Notebook on a nanobody against a bacterial AHSA1-like domain

The target is an activator of Hsp90 ATPase homologue 1/2-like C-terminal domain-containing protein from Bacteria, and the sequence here may be one domain of a longer protein.

Target: MTTLPAAAFDPALDLELKREVAVPPHLVWRAWTEPALLTQWFTPAPWRTTHCEIDLRPGGQFRTVMEGPNGEKNDSTGCFLFVVPETLLVFTDALGPGYRPLGSGFMTASIAIEPTATGTLYTARALHKDEAGRKQHEEMGFQQGWGTALDQLVALVRGM

The site is largely nonpolar and rich in aromatic rings. Its loops bring Phe42, Thr43, Pro44, Ala45, Pro46 and Trp47, its helices bring Trp32, Met140, Phe142 and Trp146, and its strands add Met66, Phe91 and Met107. Polar and acidic groups sit among them, notably Glu72, Asn74, Gln136, Glu139 and Thr148.

The binder is a nanobody, numbered sequentially along the chain shown.

Starting nanobody: QVQLVESGGGLVQAGGSLRLSCAASGSISSNRVIGWYRQAPGKQRELVAAIFRGEITKYADSVKGRFTISRDNAKNTVYLQMNSLKPGDTAVYYCNLESMLMFVKDTYWGQGTQVTVSS

Structure prediction before any mutation:
């Protein structure tokens, strides 16, 4: 199996969180791919993911329902683009199940999982349509938000 | 859902000041970007000022040094102090609250408040 075909990082369009975490790759994969686990870490507190549907295959549904501390509710659906067990997950909000165009989208995300001597090298990338989208995402706190979510994932899997 | 209610707009002579308020129905402090936008007739809505994570503020070049954004988290309220107002500042001003939810941007807008600056 190969990495994502267009794997070169584009600093004009892409954002990246890269960290080594002291948890096994197979648990990182489970946290991402099992709805019962994903709902426990996926959005930074005090938001919560209250429901998740995962059809883990290319073109399969990726749906999340999130609720905020002030009664906010977000119900989002996209699809997976590339699924390599315990190695790589790619998904987008630009396409719905079966690759149906949604008219708009914010990003395509890739999650690369690589084993290390002490755990996992976790590389998360957000790919944007244009420089304005990348800039907006960065200014809204990509590193802090995705970093907090990763911290929550690590805490979850350590308690397993 | 979070509701945002702007107030403090009105008619003011050039050189004058106004303070806009935006009352939120819930917390404005956690993982949110808070801002003011404006839209003049026939123009696109544009950013005026925003508070990002870490209390980082940004301003449109056209308002730097004249406008100040602030917030009172205890009152769930965001303010825009507008000094040295010019006729070109005439617009409907909107309060905005945004969060990133992993791969989804969640956004709320107020109804707007009119600011009119006369010569």
């Amino acid at each position: 199996m190969t990495t994502l075909p267009a794997a070169a990082f584009d600093p004009a369009l892409d954002l990246e969180l890269k960290r080594e975490v002291a948890v096994p790759p197979h648990l990182v994969w489970r946290a991402w791919t099992e709805p019962a686990l994903l709902t426990q870490w996926f959005t930074p507190a005090p938001w919560r993911t209250t429901h998740c549907e995962i059809d883990l295959r290319p073109g399969g549904q990726f749906r999340t329902v999130m609720e905020g501390p002030n009664g906010e509710k977000n119900d989002s659906t996209g699809c997976f683009l590339f699924v390599v067990p315990e190695t790589l997950l790619v998904f987008t909000d630009a396409l719905g199940p079966g690759y149906r165009p949604l008219g708009s989208g914010f990003m395509t995300a890739s999650i690369a999982i690589e084993p290390t001597a002490t755990g996992t090298l976790y590389t998360a990338r957000a790919l944007h349509k244009d420089e304005a989208g990348r800039k907006q995402h960065e200014e809204m706190g990509f590193q802090q938000g995705w970093g907090t979510a990763l911290d929550q994932l690590v805490a979850l899997v350590r308690g397993m | 859902q979070v509701q945002l209610v702007e107030s403090g707009g009105g008619l003011v002579q050039a050189g004058g000041s106004l303070r806009l308020s935006c009352a939120a129905s819930g917390s404005i402090s956690s993982n949110r970007v808070i801002g003011w936008y404006r839209q003049a007739p026939g123009k696109q809505r544009e950013l005026v000022a925003a508070i990002f994570r870490g209390e980082i503020t940004k301003y449109a070049d056209s308002v730097k040094g004249r406008f100040t954004i602030s917030r009172d988290n205890a009152k769930n309220t965001v303010y825009l102090q507008m000094n040295s107002l010019k006729p070109g500042d005439t617009a409907v001003y909107y309060c905005n609250l945004e969060s990133m939810l992993m791969f989804v941007k969640d956004t709320y807008w107020g109804q707007g408040t009119q600011v009119t600056v006369s010569s």

Every structure and every outcome below is computed, from a model that scores predicted interfaces; nothing has been measured. For the starting nanobody the model settles on no trustworthy placement, so its contacts cannot be read. Each variant is compared with the running best, which at the outset is this starting design.

D106A, in CDR3, swaps a negatively charged side chain for a small nonpolar one. What Asp106 touches is unclear. The variant is a poorer predicted binder, and the running best stays. Its own placement is just as uncertain, so the contacts offer no explanation.

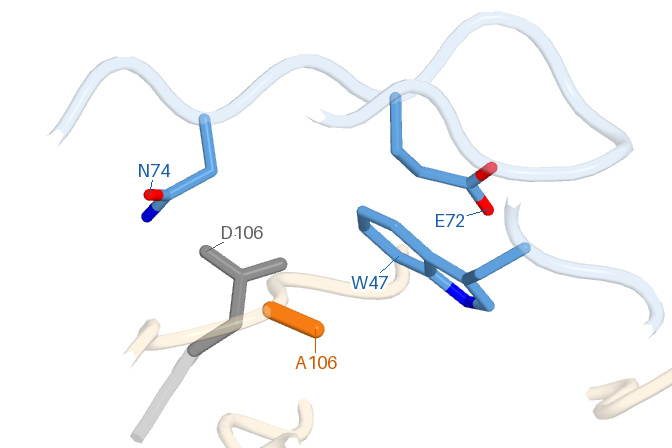
D106A, with the old side chain in gray, the new one in orange and the target's Trp47, Glu72 and Asn74 in blue. In every panel, a dashed line is a polar contact in that particular model; the text follows the consensus of the predictions, so the two can differ.

K58L, in CDR2, trades a long, positively charged side chain for a nonpolar one. Lys58 has no readable contact beforehand. This is a poorer predicted binder and is not carried forward. Losing the charge may matter, but no reliable contact shows how.

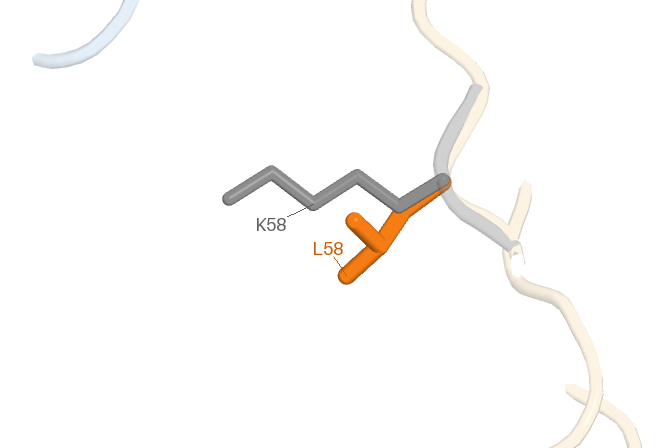
K58L, with the old binder laid onto the new pose and no target residue close enough to be drawn.

Three replacements come together next: R53S in CDR2, and M100L and V104T in CDR3. None of the old residues has a dependable contact. The result is no clear change in predicted binding, and the running best is kept. Leucine for methionine is a mild swap, but with three edits at once, gains and losses could be cancelling unseen.

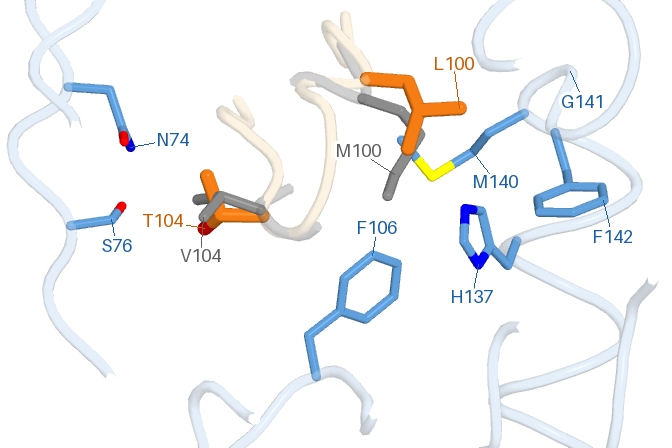
M100L and V104T, with the target's Asn74, Ser76, Phe106, His137, Met140, Gly141 and Phe142.

K58N returns to Lys58, this time putting in a shorter, uncharged but polar side chain. Again the model predicts a poorer binder, and the lysine stays. Since leucine and asparagine both lack the positive charge, that charge is a plausible common factor, though the contacts remain unreadable.

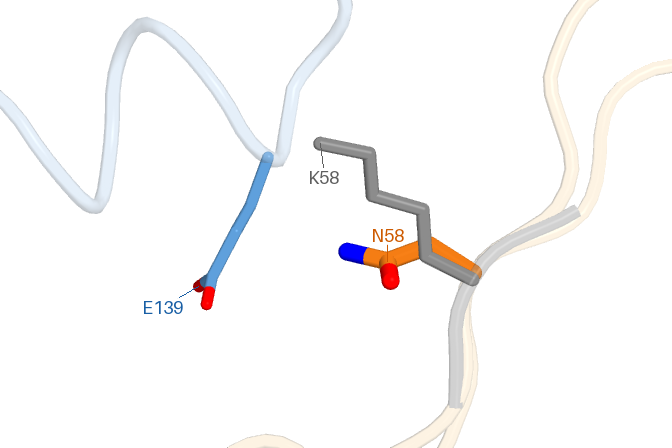
K58N, with the old binder laid onto the new pose and the target's Glu139.

M102D places a negative charge in the middle of CDR3, where Met102 is nonpolar and flexible. Its partners cannot yet be named with confidence. The variant is a poorer predicted binder, so methionine remains. A likely reason is that a charged group is costly beside the aromatic residues of this site.

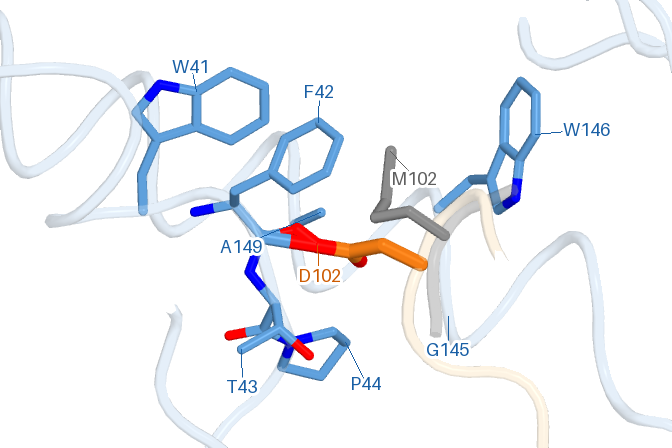
M102D, with the target's Trp41, Phe42, Thr43, Pro44, Gly145, Trp146 and Ala149.

M102R tests the opposite charge on a longer side chain at the same position. It too is a poorer predicted binder, and the running best does not move. Either sign of charge seems unwelcome here, an inference from chemistry rather than from a trusted pose.

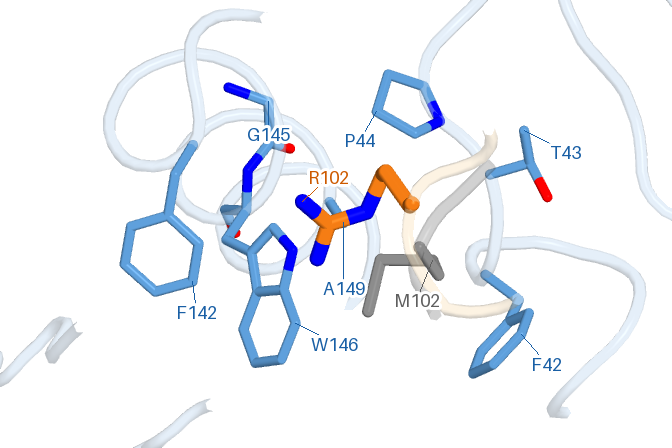
M102R, with the target's Phe42, Thr43, Pro44, Phe142, Gly145, Trp146 and Ala149.

M102W keeps position 102 nonpolar but makes it much bulkier and aromatic. The prediction is once more a poorer binder, and Met102 is retained. Charge therefore cannot be the whole story; the size of tryptophan may be the problem, though no confident contact confirms it.

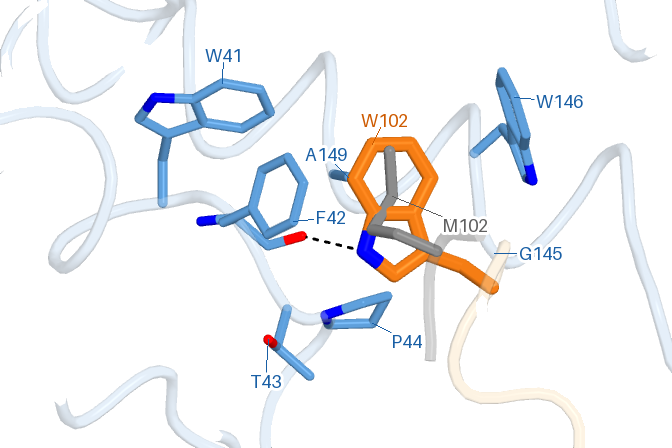
M102W, with the target's Trp41, Phe42, Thr43, Pro44, Gly145, Trp146 and Ala149.

The next variant combines F52L and R53G in CDR2 with Y108P in CDR3, removing two aromatic rings and a positive charge. The old contacts are still unreadable. It is a poorer predicted binder and is set aside. Any of the three losses could be responsible, and nothing here separates them.

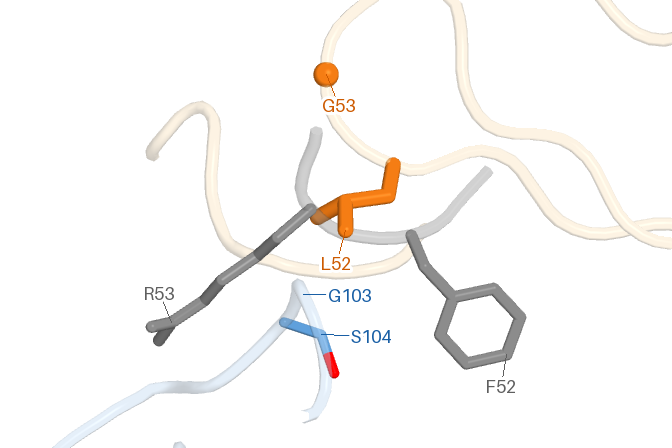
F52L and R53G, with the old binder laid onto the new pose and the target's Gly103 and Ser104.

E98G, near the start of CDR3, removes a negatively charged side chain altogether. Glu98 has no readable contact. This variant is a better predicted binder and becomes the running best. Gly98 itself makes no lasting contact with the target, so the gain does not come from a new grip there; relief from the charge or bulk of glutamate is one possible reason.

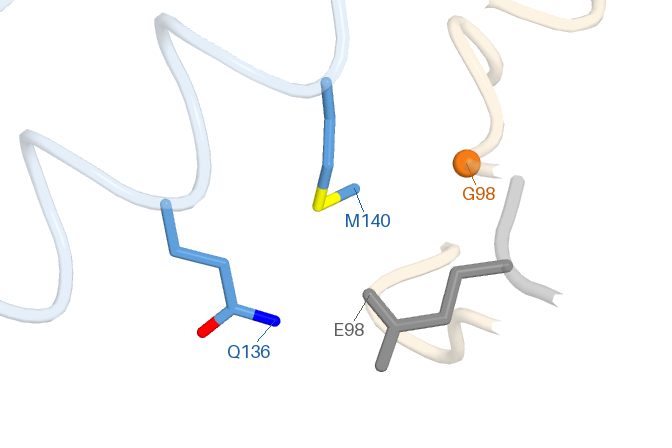
E98G, with the target's Gln136 and Met140.

With contacts now readable, S99D changes the neighboring CDR3 residue. Ser99 only grazes the target's Met140. The replacement gives a poorer predicted binder, and serine stays. Asp99 does gain contact and a hydrogen bond with the target's Trp47, but it lies close to Glu72, and repulsion between the two negative charges probably counts against it. Elsewhere Ser30 reaches Pro46, while Asn31 loses Trp47, Leu101 loses Thr43, and Tyr37 loses its hydrogen bond to Glu139.

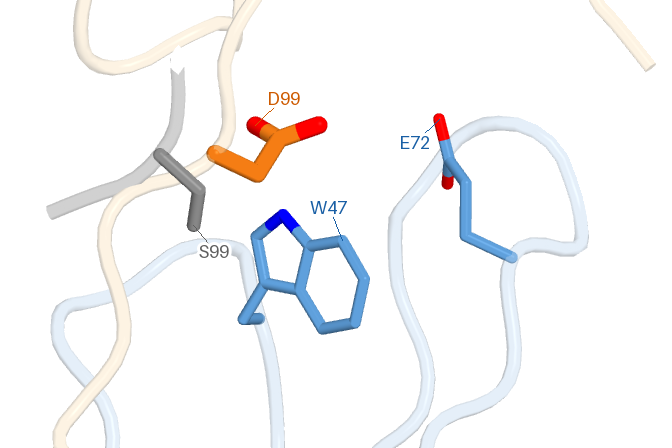
S99D, with the target's Trp47 and Glu72.

V33L in CDR1 is then joined by S99M and D106A in CDR3. Before the change, Val33 rests on the target's Met140, Ser99 grazes that same residue, and Asp106 holds nothing steadily. Together they make a far better predicted binder, the new running best. Leu33 now covers Met140, Gly141 and Gln144, Met99 lies against Pro44, and Ala106 meets Trp47. Met99 also pairs backbone to backbone with Met140. Arg53 gains a hydrogen bond to Thr148, Tyr108 one to Glu72, and Gln1 a backbone pairing with Asn70; Asn31 loses Trp47 and Tyr37 loses Glu139. More nonpolar contact is a reasonable explanation, but the credit belongs to the trio. D106A alone looked poorer in the starting design, so its effect may depend on its surroundings.

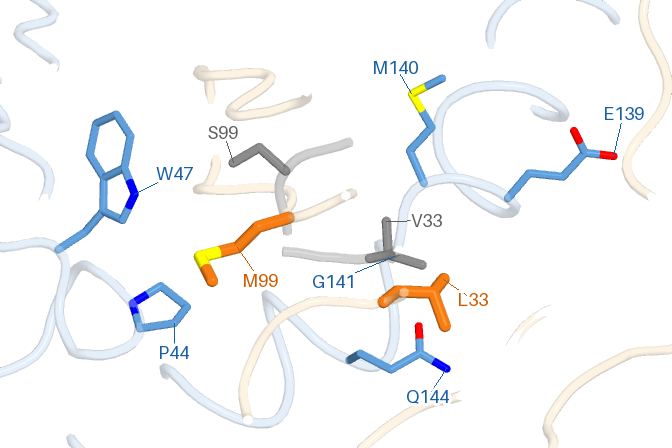
V33L and S99M, with the target's Pro44, Trp47, Glu139, Met140, Gly141 and Gln144.

Another trio follows: S27T and L33M in CDR1, with V104I in CDR3. Ser27 grazes the target's Asn70, Leu33 covers Met140, Gly141 and Gln144, and Val104 sits against Met66 and Asn74. The outcome is a far poorer predicted binder, and all three are dropped. Met33 and Ile104 keep the same partners, and Thr27 even gains a backbone hydrogen bond to Asn70. Asn31 also gains Pro44, with a hydrogen bond to its backbone. The losses are elsewhere: Arg53 to Thr148, Met99 to Met140 and Gln1 to Asn70. The contacts do not show which replacement is to blame.

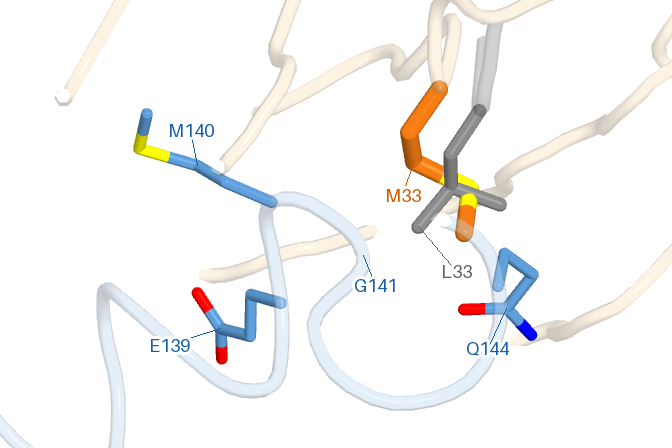
L33M, with the target's Glu139, Met140, Gly141 and Gln144.

R32Y, in CDR1, exchanges a positive charge for an aromatic ring. Arg32 merely grazes the target's Trp47. This is a better predicted binder, and it replaces the running best. Tyr32 now lies against Pro46, a pairing of ring and proline that probably suits this nonpolar loop. Asn31 gains Pro44 and Lys105 gains Gln136, while Gln1 and Val2 lose contacts with Asn70 and Leu33 loses Gly141.

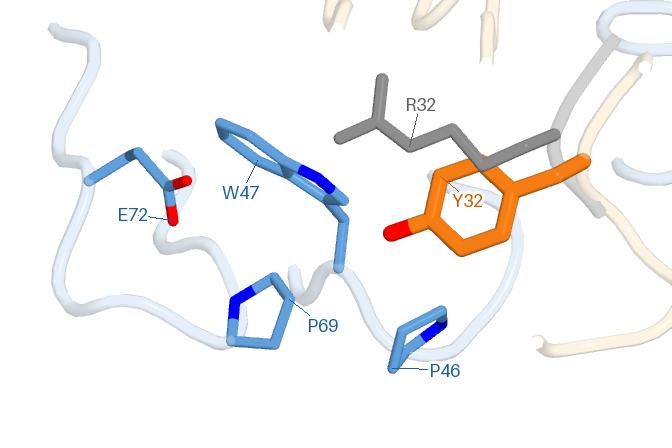
R32Y, with the target's Pro46, Trp47, Pro69 and Glu72.

N31L and L33M in CDR1 are now combined with A106E in CDR3. Asn31 touches the target's Pro44 and Thr148, and its side chain hydrogen-bonds to the backbone of Ala45; Leu33 lightly meets Glu139, Met140, Gly141 and Gln144; Ala106 sits on Trp47. The trio is a far poorer predicted binder and is rejected. The whole pose shifts. Leu31 holds nothing steadily, Met33 keeps Met140, and Glu106 only grazes Asn74. Tyr32 moves to Gln144 and Ser30 to Pro69, while Met99 loses Pro44 and Met100 loses Gly141 and Phe142. Leucine cannot replace asparagine's side-chain hydrogen bond, which may contribute, but the three effects are not separated here.

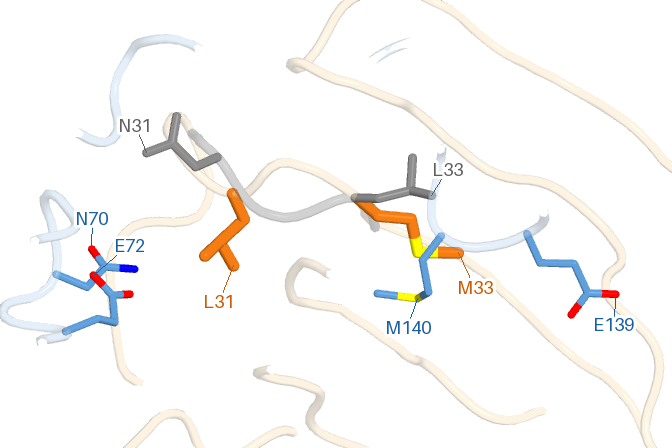
N31L and L33M, with the old binder laid onto the new pose and the target's Asn70, Glu72, Glu139 and Met140.

K105E reverses the charge at a CDR3 position. Lys105 touches the target's Phe106 and Gln136 and hydrogen-bonds to the latter. Predicted binding shows no clear change, and lysine is kept. Glu105 preserves the hydrogen bond to Gln136 and exchanges its other contacts for Met140, which may be why the swap is tolerated.

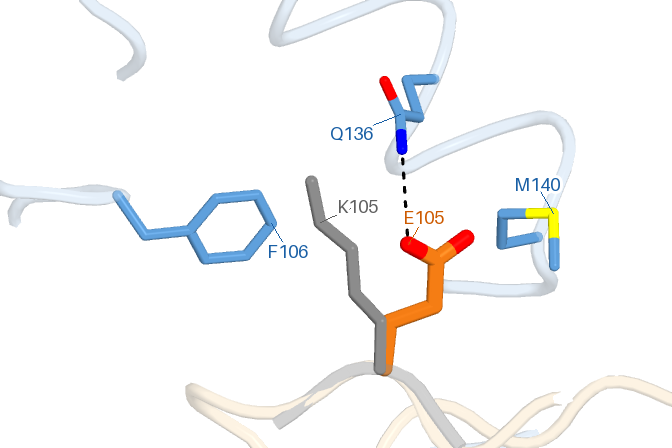
K105E, with the target's Phe106, Gln136 and Met140.

I56S, in CDR2, turns a nonpolar side chain into a small polar one. Ile56 has no steady contact with the target. The variant is about equal to the running best as a predicted binder, and isoleucine stays. Ser56 makes no steady contact either, so a neutral result is unsurprising.

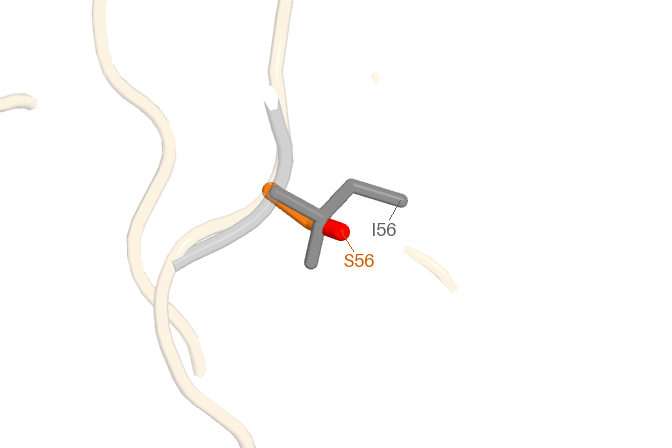
I56S, with no target residue close enough to be drawn.

N31L is now made alone. As before, Asn31 touches the target's Pro44 and Thr148 and hydrogen-bonds through its side chain to the backbone of Ala45. On its own, this replacement is a far poorer predicted binder, so asparagine remains. Leu31 finds Trp47 but cannot make the side-chain hydrogen bond, a likely part of the cost. Ser27 and Tyr32 gain hydrogen bonds to Asn70 and Glu72, yet Arg53 loses Thr148, Met100 loses Gly141, and Met99 trades Pro44 for Trp47.

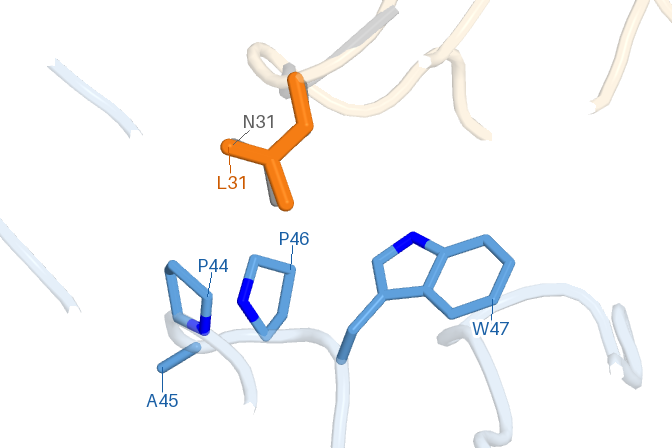
N31L, with the old binder laid onto the new pose and the target's Pro44, Ala45, Pro46 and Trp47.

The overall best is therefore the design carrying E98G, V33L, S99M, D106A and R32Y. It is a far better predicted binder than the starting nanobody, with a confidently modelled interface.

Final nanobody: QVQLVESGGGLVQAGGSLRLSCAASGSISSNYLIGWYRQAPGKQRELVAAIFRGEITKYADSVKGRFTISRDNAKNTVYLQMNSLKPGDTAVYYCNLGMMLMFVKATYWGQGTQVTVSS

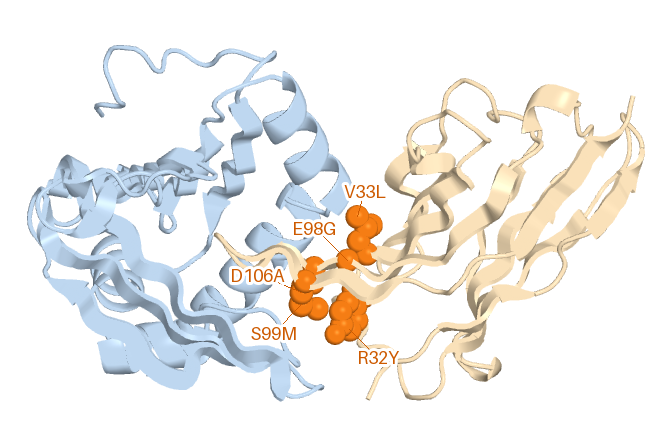
The whole final complex, target in pale blue and binder in pale orange, with side chains that differ from the start shown as orange spheres.

What this target wants, as far as the predictions go, is a nonpolar CDR3 with a few well-placed polar contacts around it. Met100, Leu101, Met102 and Phe103 carry the center. Met102 sits among the target's Trp32, Phe42 and Trp146, and the predictions favor keeping it: aspartate, arginine and tryptophan all did worse, so the position seems to want a side chain that is nonpolar but not too bulky. Position 99 disfavors aspartate near Glu72; methionine fits there, though it was tested only alongside other changes. In CDR1, Asn31 is the clearest polar requirement, since leucine alone costs much of the predicted strength, and Tyr32 suits Pro46 better than arginine does. Leucine at 33 and alanine at 106 belong to the best design, but their separate worth is unsettled. Glycine is favored over glutamate at 98, and lysine over leucine or asparagine at 58, without a contact that explains either. Positions 56 and 105 look tolerant of the swaps tried. The predictions advise against charge at 102, a negative charge at 99, and giving up the hydrogen bond from Asn31 for more nonpolar surface.